Designing a minibinder for a DUF3768 domain-containing protein

The target is a DUF3768 domain-containing protein from Brucellaceae, and the sequence used here may be only one domain of it. The binder is a minibinder of 64 residues. Both structures and outcomes are computed, not measured: each reported effect rests on how a structure prediction model scores the interface.

Target sequence: MSHDYATAVQIAALNDRFRQRLQIPVFGDDGLRGYHVMTQGFANLPPVMQIEICALIRAQADFNIDNDPYGEHDFGAIRHKAALVFWKIECYSDETCRYDTSTPHDPEKCFRVMTVMLADEW
Starting binder sequence: MEMKARKIEENLRFFVFTENGKEAKAFVYLKDGKIKDIEMKDSYDDFTFDEIDKYKEEIKKYLQ

The target's site has two characters. One is greasy: F75, A77, L84 and F86 on its strands, with W122 in a nearby loop. The other is charged and mostly acidic: the loop residues D66, D68 and D74 run alongside N67, P69 and Y70, and D100, D120, E121 and E90 lie further out. R79 and K88 are the positive exceptions. In the starting model, the binder's first strand lies along the acidic loop and reaches the greasy patch through I8, while its second and third strands cover F86 and W122.

1. The first mutant carries R6T+E9D+K25M. In the starting design, the binder's R6 hydrogen-bonds to the backbone of N67, pairs with D74 and rests on F75. E9 forms a salt bridge with R79, and K25 lies against W122. True or false: this mutant is predicted to bind the target less tightly than the starting design does? True, and by a large margin. The model finds no placement it trusts, so there are no new contacts to read. A likely factor is charge, since T6 cannot pair with D74, but three edits share the result. The starting design stays.

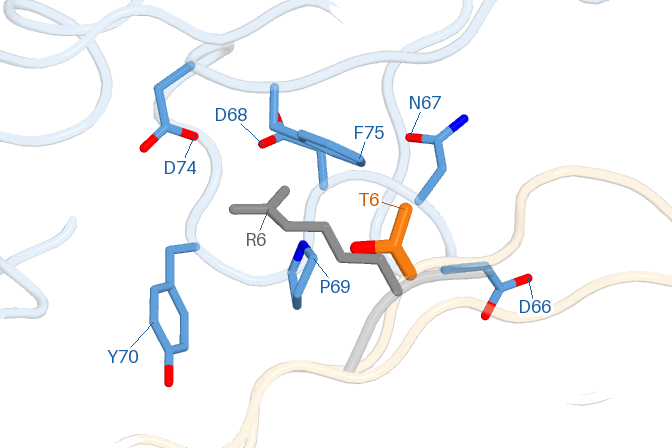
Close-up of R6T near target residues N67, D74 and F75, with the old side chain gray, the new one orange and the target's residues blue. Dashes in these pictures mark polar contacts in a single prediction; only those that persist from model to model count as bonds in the text.

2. K41R changes a residue on the binder's helix, where K41 only grazes the target's D120. Would the K41R mutant be preferred for engaging the target? No; the prediction is about even, and the starting design is kept. R41 does gain contacts, lying against D120 and hydrogen-bonding to its backbone. Both side chains are positive beside an acidic residue, which probably explains why so little changes.

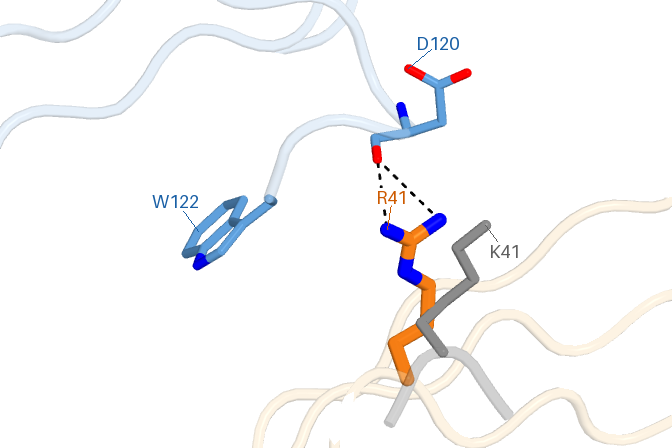
Close-up of K41R beside target residues D120 and W122.

3. Next comes R6P+K7L+I8Q, three neighbors on the first strand. R6 has the contacts already described, K7 pairs backbone to backbone with D66, and I8 sits among F75, A77, L84 and F86. Does this trio undermine what the best design so far already does well? Yes, the model expects much weaker binding, and it offers no reliable pose. One plausible reason is that Q8 brings a polar group to a greasy pocket, though the edits cannot be separated here. Nothing is carried forward.

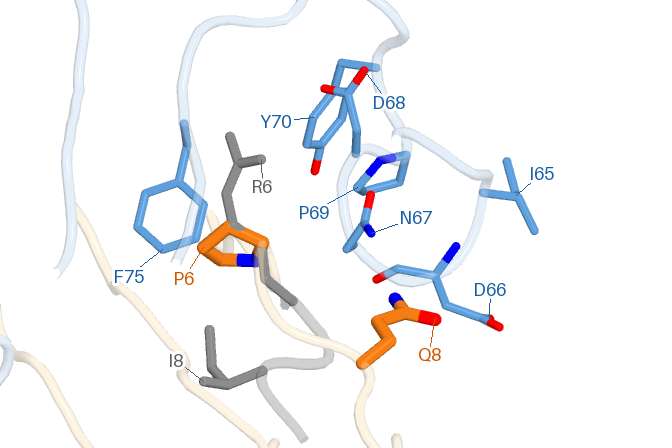
Close-up of R6P and I8Q, laid onto the earlier design's pose, with target residues N67, Y70 and F75 among those drawn.

4. I8E tests one of those positions alone, replacing the isoleucine that touches F75, A77, L84 and F86. What's the predicted verdict on I8E? Strongly unfavorable: far weaker binding, again without a dependable pose. The inference is simple: a negative charge is a poor match for a patch made of greasy side chains. I8 stays.

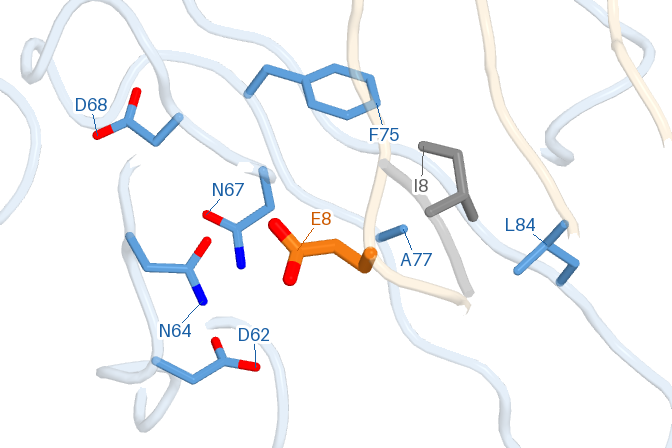
Close-up of I8E, laid onto the earlier design's pose, near target residues F75, A77 and L84.

5. T18K+K25R+A26G spans the second and third strands. T18 and A26 have no steady contact with the target, while K25 lies against W122. How is predicted binding affected by this mutant? Positively, and clearly so; it becomes the best design so far. R25 still covers W122 and now hydrogen-bonds to its backbone, which may help. K18 and G26 show no steady contact of their own, and the three edits cannot be credited separately.

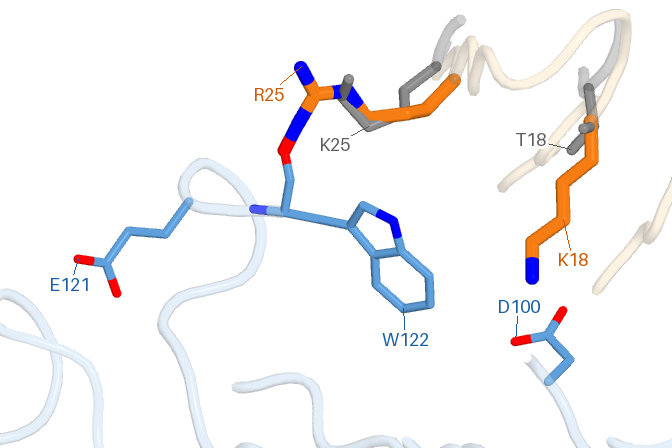
Close-up of K25R and T18K near target residues D100, E121 and W122.

6. F14V+V16A+F27L trims three greasy side chains. F14 touches F75, F86 and W122; V16 touches W122; F27 touches F86 and A119. True or false: this mutant is predicted to bind less tightly than the best design so far? False; it is expected to bind more tightly, and it takes over as the best. V14 and A16 keep their predecessors' contacts, and L27 now rests on W122. Along the first strand some contacts appear and others go, including the salt bridge between the binder's K4 and the target's D74. The smaller side chains may simply fit better, but the contacts do not settle it.

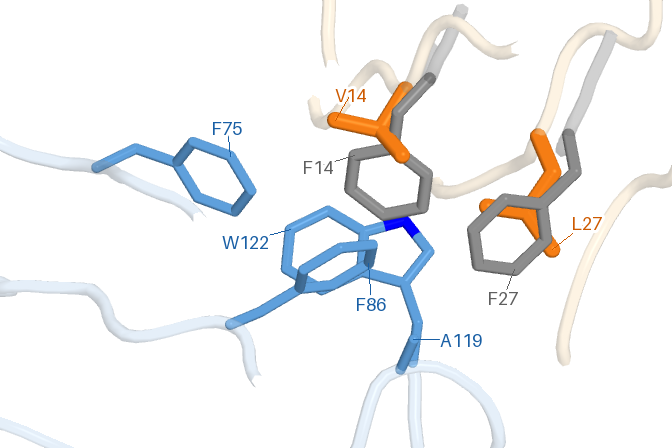
Close-up of F14V and F27L near target residues F75, F86, A119 and W122.

7. E39D shortens an acidic side chain on the fourth strand, at a position with no steady target contact. Would the E39D mutant be preferred over the best design so far? Yes, it is predicted to bind better, and it is carried forward. D39 does not touch the target either. The changes are elsewhere: E2 hydrogen-bonds to the backbone of M1, R6 to the backbone of N67, and A5 bonds through its own backbone to Y70. How a distant edit would bring this about is not clear from the contacts.

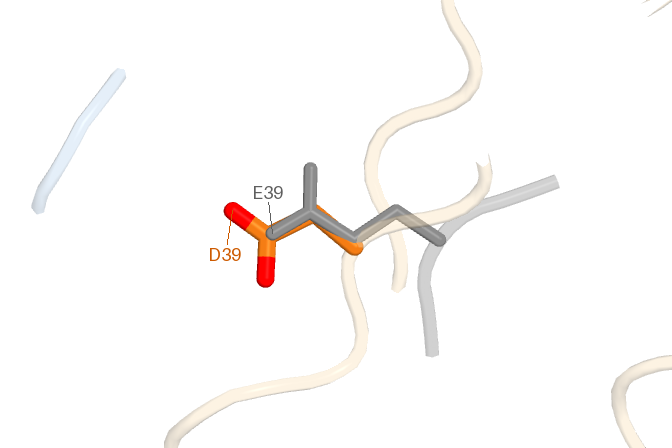
Close-up of E39D, with no target residue near enough to be drawn.

8. K4R+A5V+R6K returns to the first strand. K4 now lies on Y70 and pairs with D74, A5 makes its backbone bond to Y70, and R6 pairs with both D68 and D74 while touching N67, Y70 and F75. Does this mutant undermine what the best design so far does well? Yes, the predicted loss is large, and the design is unchanged. R4 keeps Y70 but not the D74 pairing, V5 loses its backbone bond, and K6 pairs with D74 alone. Since every positive charge is retained, charge count cannot be the reason; the bulkier V5 may disturb the strand.

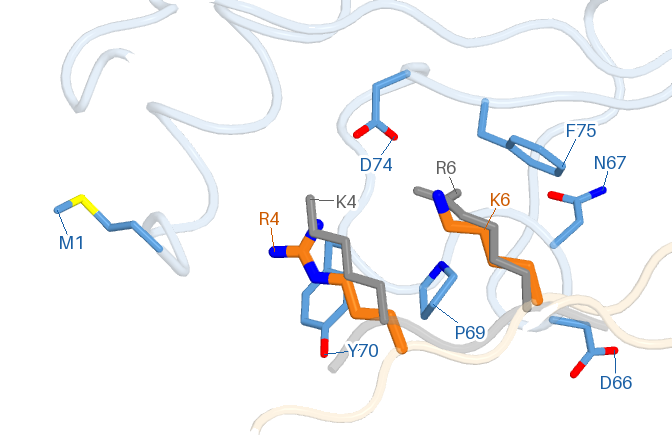
Close-up of R6K and K4R near target residues N67, Y70, D74 and F75.

9. L27F puts a phenylalanine back on the third strand, where L27 rests on F86 and W122. What's the predicted verdict on L27F? Unfavorable: weaker binding, so L27 stays. F27 touches the same two residues, yet the first strand loses its bonds to M1, Y70 and N67 from E2, A5 and R6, gaining a different set around P69 and Y70. The larger ring probably fits less comfortably here.

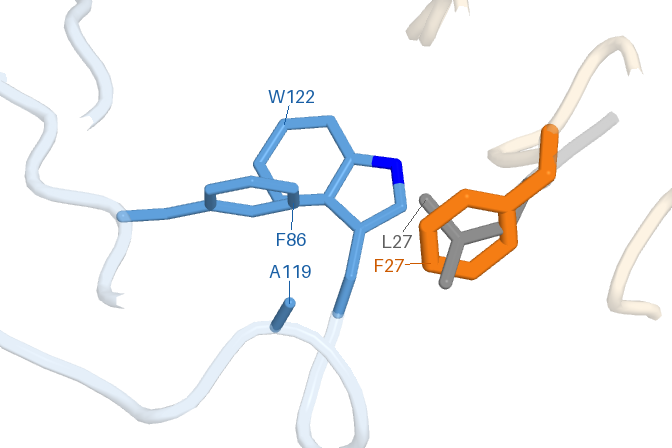
Close-up of L27F near target residues F86, A119 and W122.

10. K7R swaps one positive side chain for another. K7 lies against D66 and pairs with it backbone to backbone. How is predicted binding affected by K7R? It isn't, really, and the best design so far is kept. R7 retains both contacts and adds a salt bridge to D66. With the charge unchanged, a similar result is unsurprising, and the extra pairing appears to be worth little.

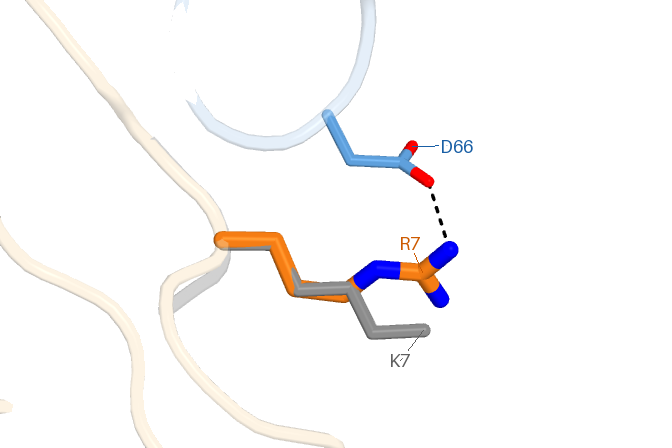
Close-up of K7R beside target residue D66.

11. R6Y+V14L+R25Q alters three contact positions at once: R6 on the acidic loop, V14 against F75, F86 and W122, and R25 against W122. True or false: this mutant is predicted to bind less tightly? True, much less tightly, and it is set aside. The model gives no trustworthy pose. Y6 has no positive charge to offer D68 and D74, which may be part of the problem, but the edits are not tested apart.

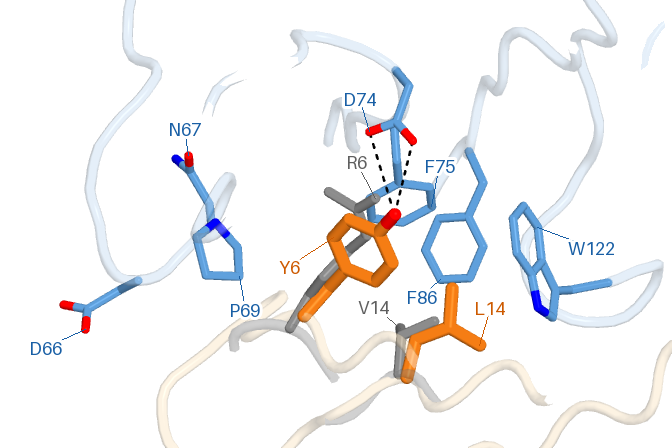
Close-up of R6Y and V14L near target residues N67, D74, F75, F86 and W122.

12. R6P+K41E+D42M joins the first strand to the helix. R6 holds the acidic loop, K41 hydrogen-bonds to the backbone of D120, and D42 just brushes E121 and W122. Would this mutant be preferred for engaging the target? No, the best design so far is predicted to bind far better and remains in place. No firm pose emerges. Both R6P and K41E remove positive charge next to acidic target residues, a likely but unproven cause.

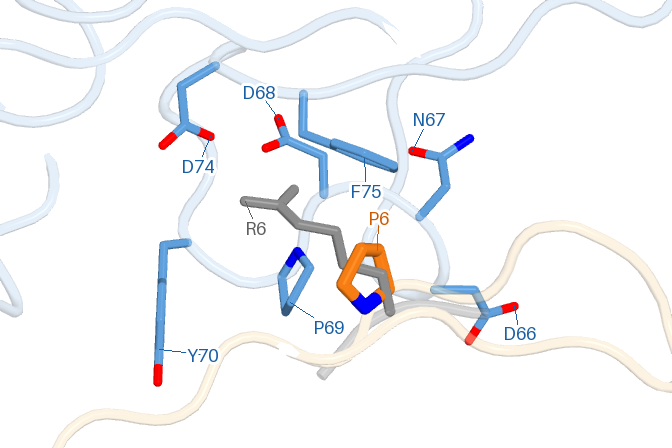
Close-up of R6P near target residues N67, D68, D74 and F75.

13. E23G removes a third-strand glutamate that sits close to the target's E90, a pairing of like charges. Does E23G undermine what the best design so far already does well? Yes, and the predicted drop is large, so E23 stays. G23 has no steady contact. K41 moves onto W122, while E2 and A5 lose their bonds to M1 and Y70, and K18 loses its salt bridge with D100. Relieving the like charges evidently does not pay; glycine's flexibility may unsettle the strand, though the contacts cannot confirm that.

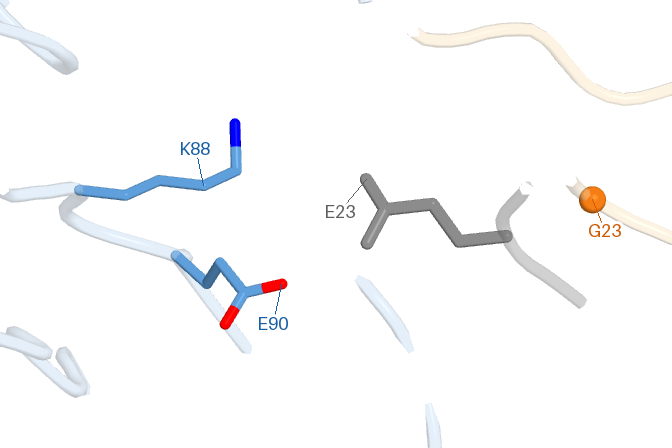
Close-up of E23G near target residues K88 and E90.

14. E2I+E9R+K41E changes three charged residues. E2 hydrogen-bonds to the backbone of M1, E9 pairs with R79, and K41 bonds to the backbone of D120. What's the predicted verdict? Unfavorable, with much weaker binding and no pose to rely on, so all three edits are dropped. R9 would set a positive charge against the positive R79, which probably hurts, but the other two edits may matter as well.

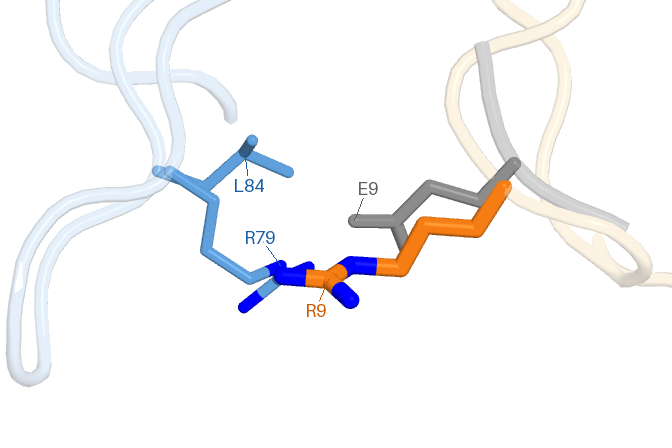
Close-up of E9R, laid onto the earlier design's pose, near target residues R79 and L84.

15. L12Y+F15M+K41D touches the second strand and the helix. L12 barely reaches L84 and F86, F15 bonds to W122 through its backbone, and K41 bonds to the backbone of D120. How is predicted binding affected by this mutant? Negatively, by a wide margin, and the best design so far holds. The binder settles into a shifted pose: Y12 covers L84 and F86, M15 loses its bond, and D41 pairs with K88 but sits close to E90. That mixed charge environment may be one cost among several.

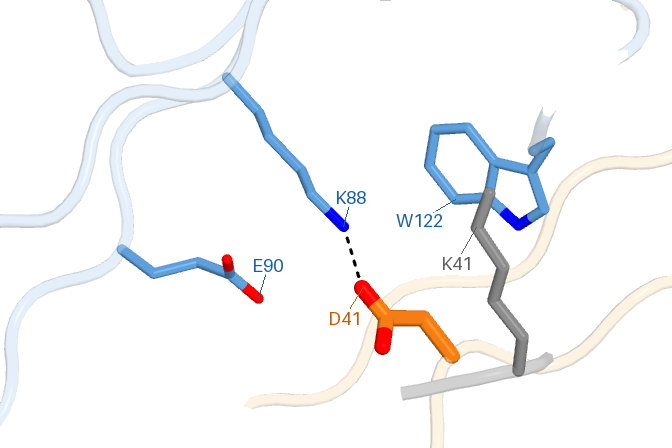
Close-up of K41D, with the old binder laid onto the new pose, near target residues K88, E90 and W122.

16. L12K+L27V+D42E changes two light contacts, L12 and D42, along with L27, which rests on F86 and W122. True or false: this mutant is predicted to bind less tightly than the best design so far? True, it is expected to be weaker, and it is not adopted. K12 just reaches L84, E42 has no steady contact, and V27 only skims W122. The smaller V27 probably fills less of the greasy surface, though its share of the loss is unknown.

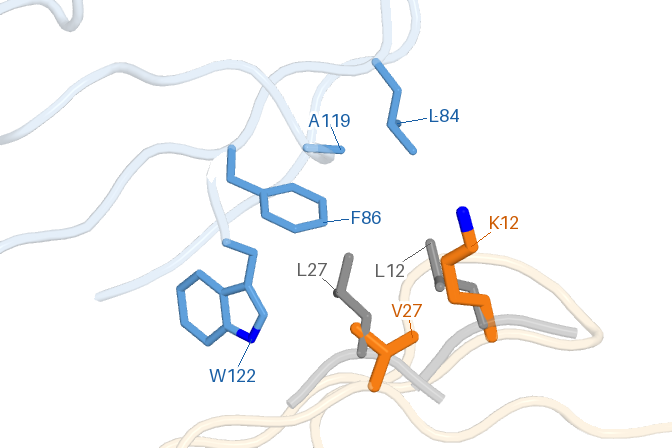
Close-up of L27V and L12K near target residues L84, F86, A119 and W122.

17. R6T now stands alone, at the residue that pairs with D68 and D74, bonds to the backbone of N67, and touches Y70 and F75. Would the R6T mutant be preferred over the best design so far? No, the best design is predicted to bind far better and keeps its R6. T6 still touches N67 and F75 but has lost both salt bridges and the N67 bond. A short, uncharged side chain cannot replace that pairing, the likeliest reason for the fall.

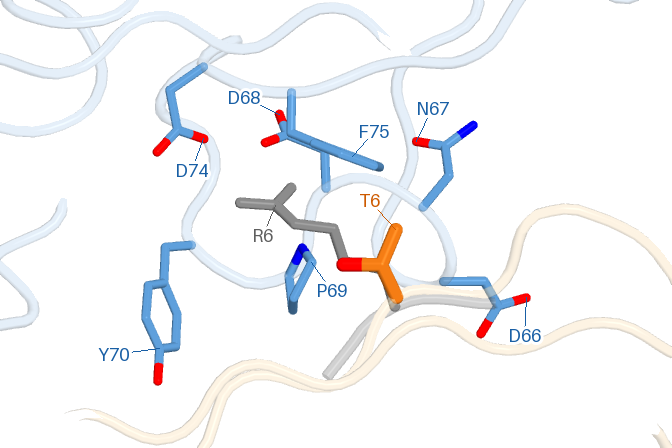
Close-up of R6T near target residues N67, D68, Y70, D74 and F75.

18. E2Y+R6W+E9F places three aromatic residues on the first strand, replacing E2 at the backbone of M1, R6 on the acidic loop and E9 at R79. Does this mutant undermine what the best design so far does well? Yes, predicted binding is plainly weaker, and the design does not change. There are new contacts: Y2 with M1 and S2, W6 with F75, K88 and W122, and F9 with L84. The salt bridges to D68, D74 and R79 are gone, and the added greasy contact seems not to make up for them.

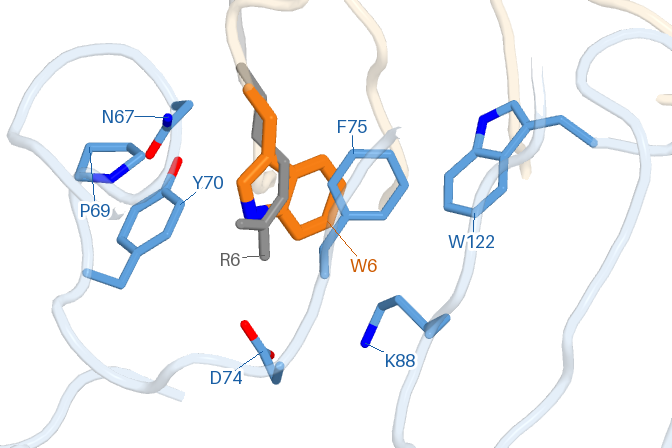
Close-up of R6W near target residues D74, F75, K88 and W122.

19. K4N+E9N+K18R closes the series. K4 pairs with D74 and lies on Y70, E9 pairs with R79, and K18 pairs with D100. What's the predicted verdict? Unfavorable, with far weaker binding and no confident placement. K18R keeps its charge, whereas N4 and N9 are neutral and cannot form their salt bridges, a reasonable though untested explanation. The edits are discarded.

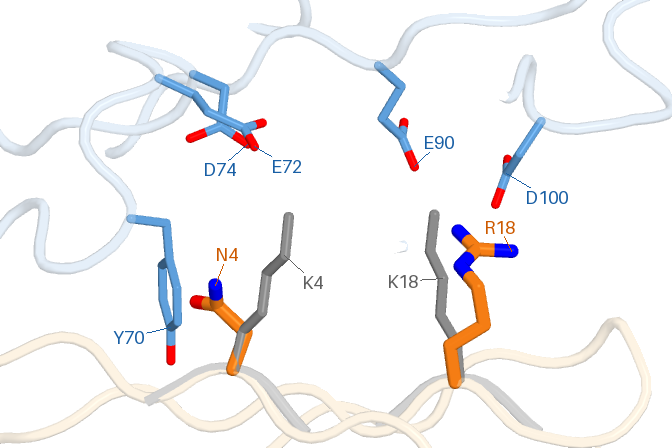
Close-up of K4N and K18R, laid onto the earlier design's pose, near target residues Y70, D74 and D100.

The best design overall is therefore the E39D mutant from trial 7, which also carries T18K+K25R+A26G and F14V+V16A+F27L. It is predicted to bind far better than the starting design.

Final binder sequence: MEMKARKIEENLRVFAFKENGKEARGLVYLKDGKIKDIDMKDSYDDFTFDEIDKYKEEIKKYLQ

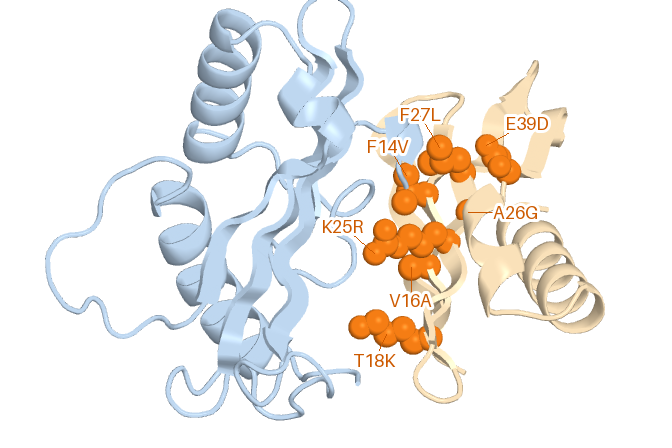
The whole final complex, with the target pale blue, the binder pale orange, and the side chains that differ from the start shown as orange spheres.

What does this target want from a binder? The predictions favor a first strand that answers charge with charge. Arginine at position 6 matters most clearly: threonine alone costs a great deal, and no mutant with another residue there does better. K4 facing D74 and E9 facing R79 look worth keeping, though each is changed only in company. Position 7 accepts lysine or arginine beside D66.

The greasy patch wants greasy side chains of the right size. Isoleucine at 8 should not give way to glutamate, and glutamine there appears only in a poor trio. Leucine at 27 is favored over phenylalanine, while valine fares worse only in a mixed mutant. Valine at 14 and arginine at 25 belong to improved groups, so their own shares remain open.

On the helix, position 41 tolerates lysine or arginine near D120, while acidic replacements appear only in mutants that fare badly. E23 is best left alone despite its acidic neighbor. Above all, the predictions advise against burying charge in the greasy patch or stripping positive charge from the acidic loop.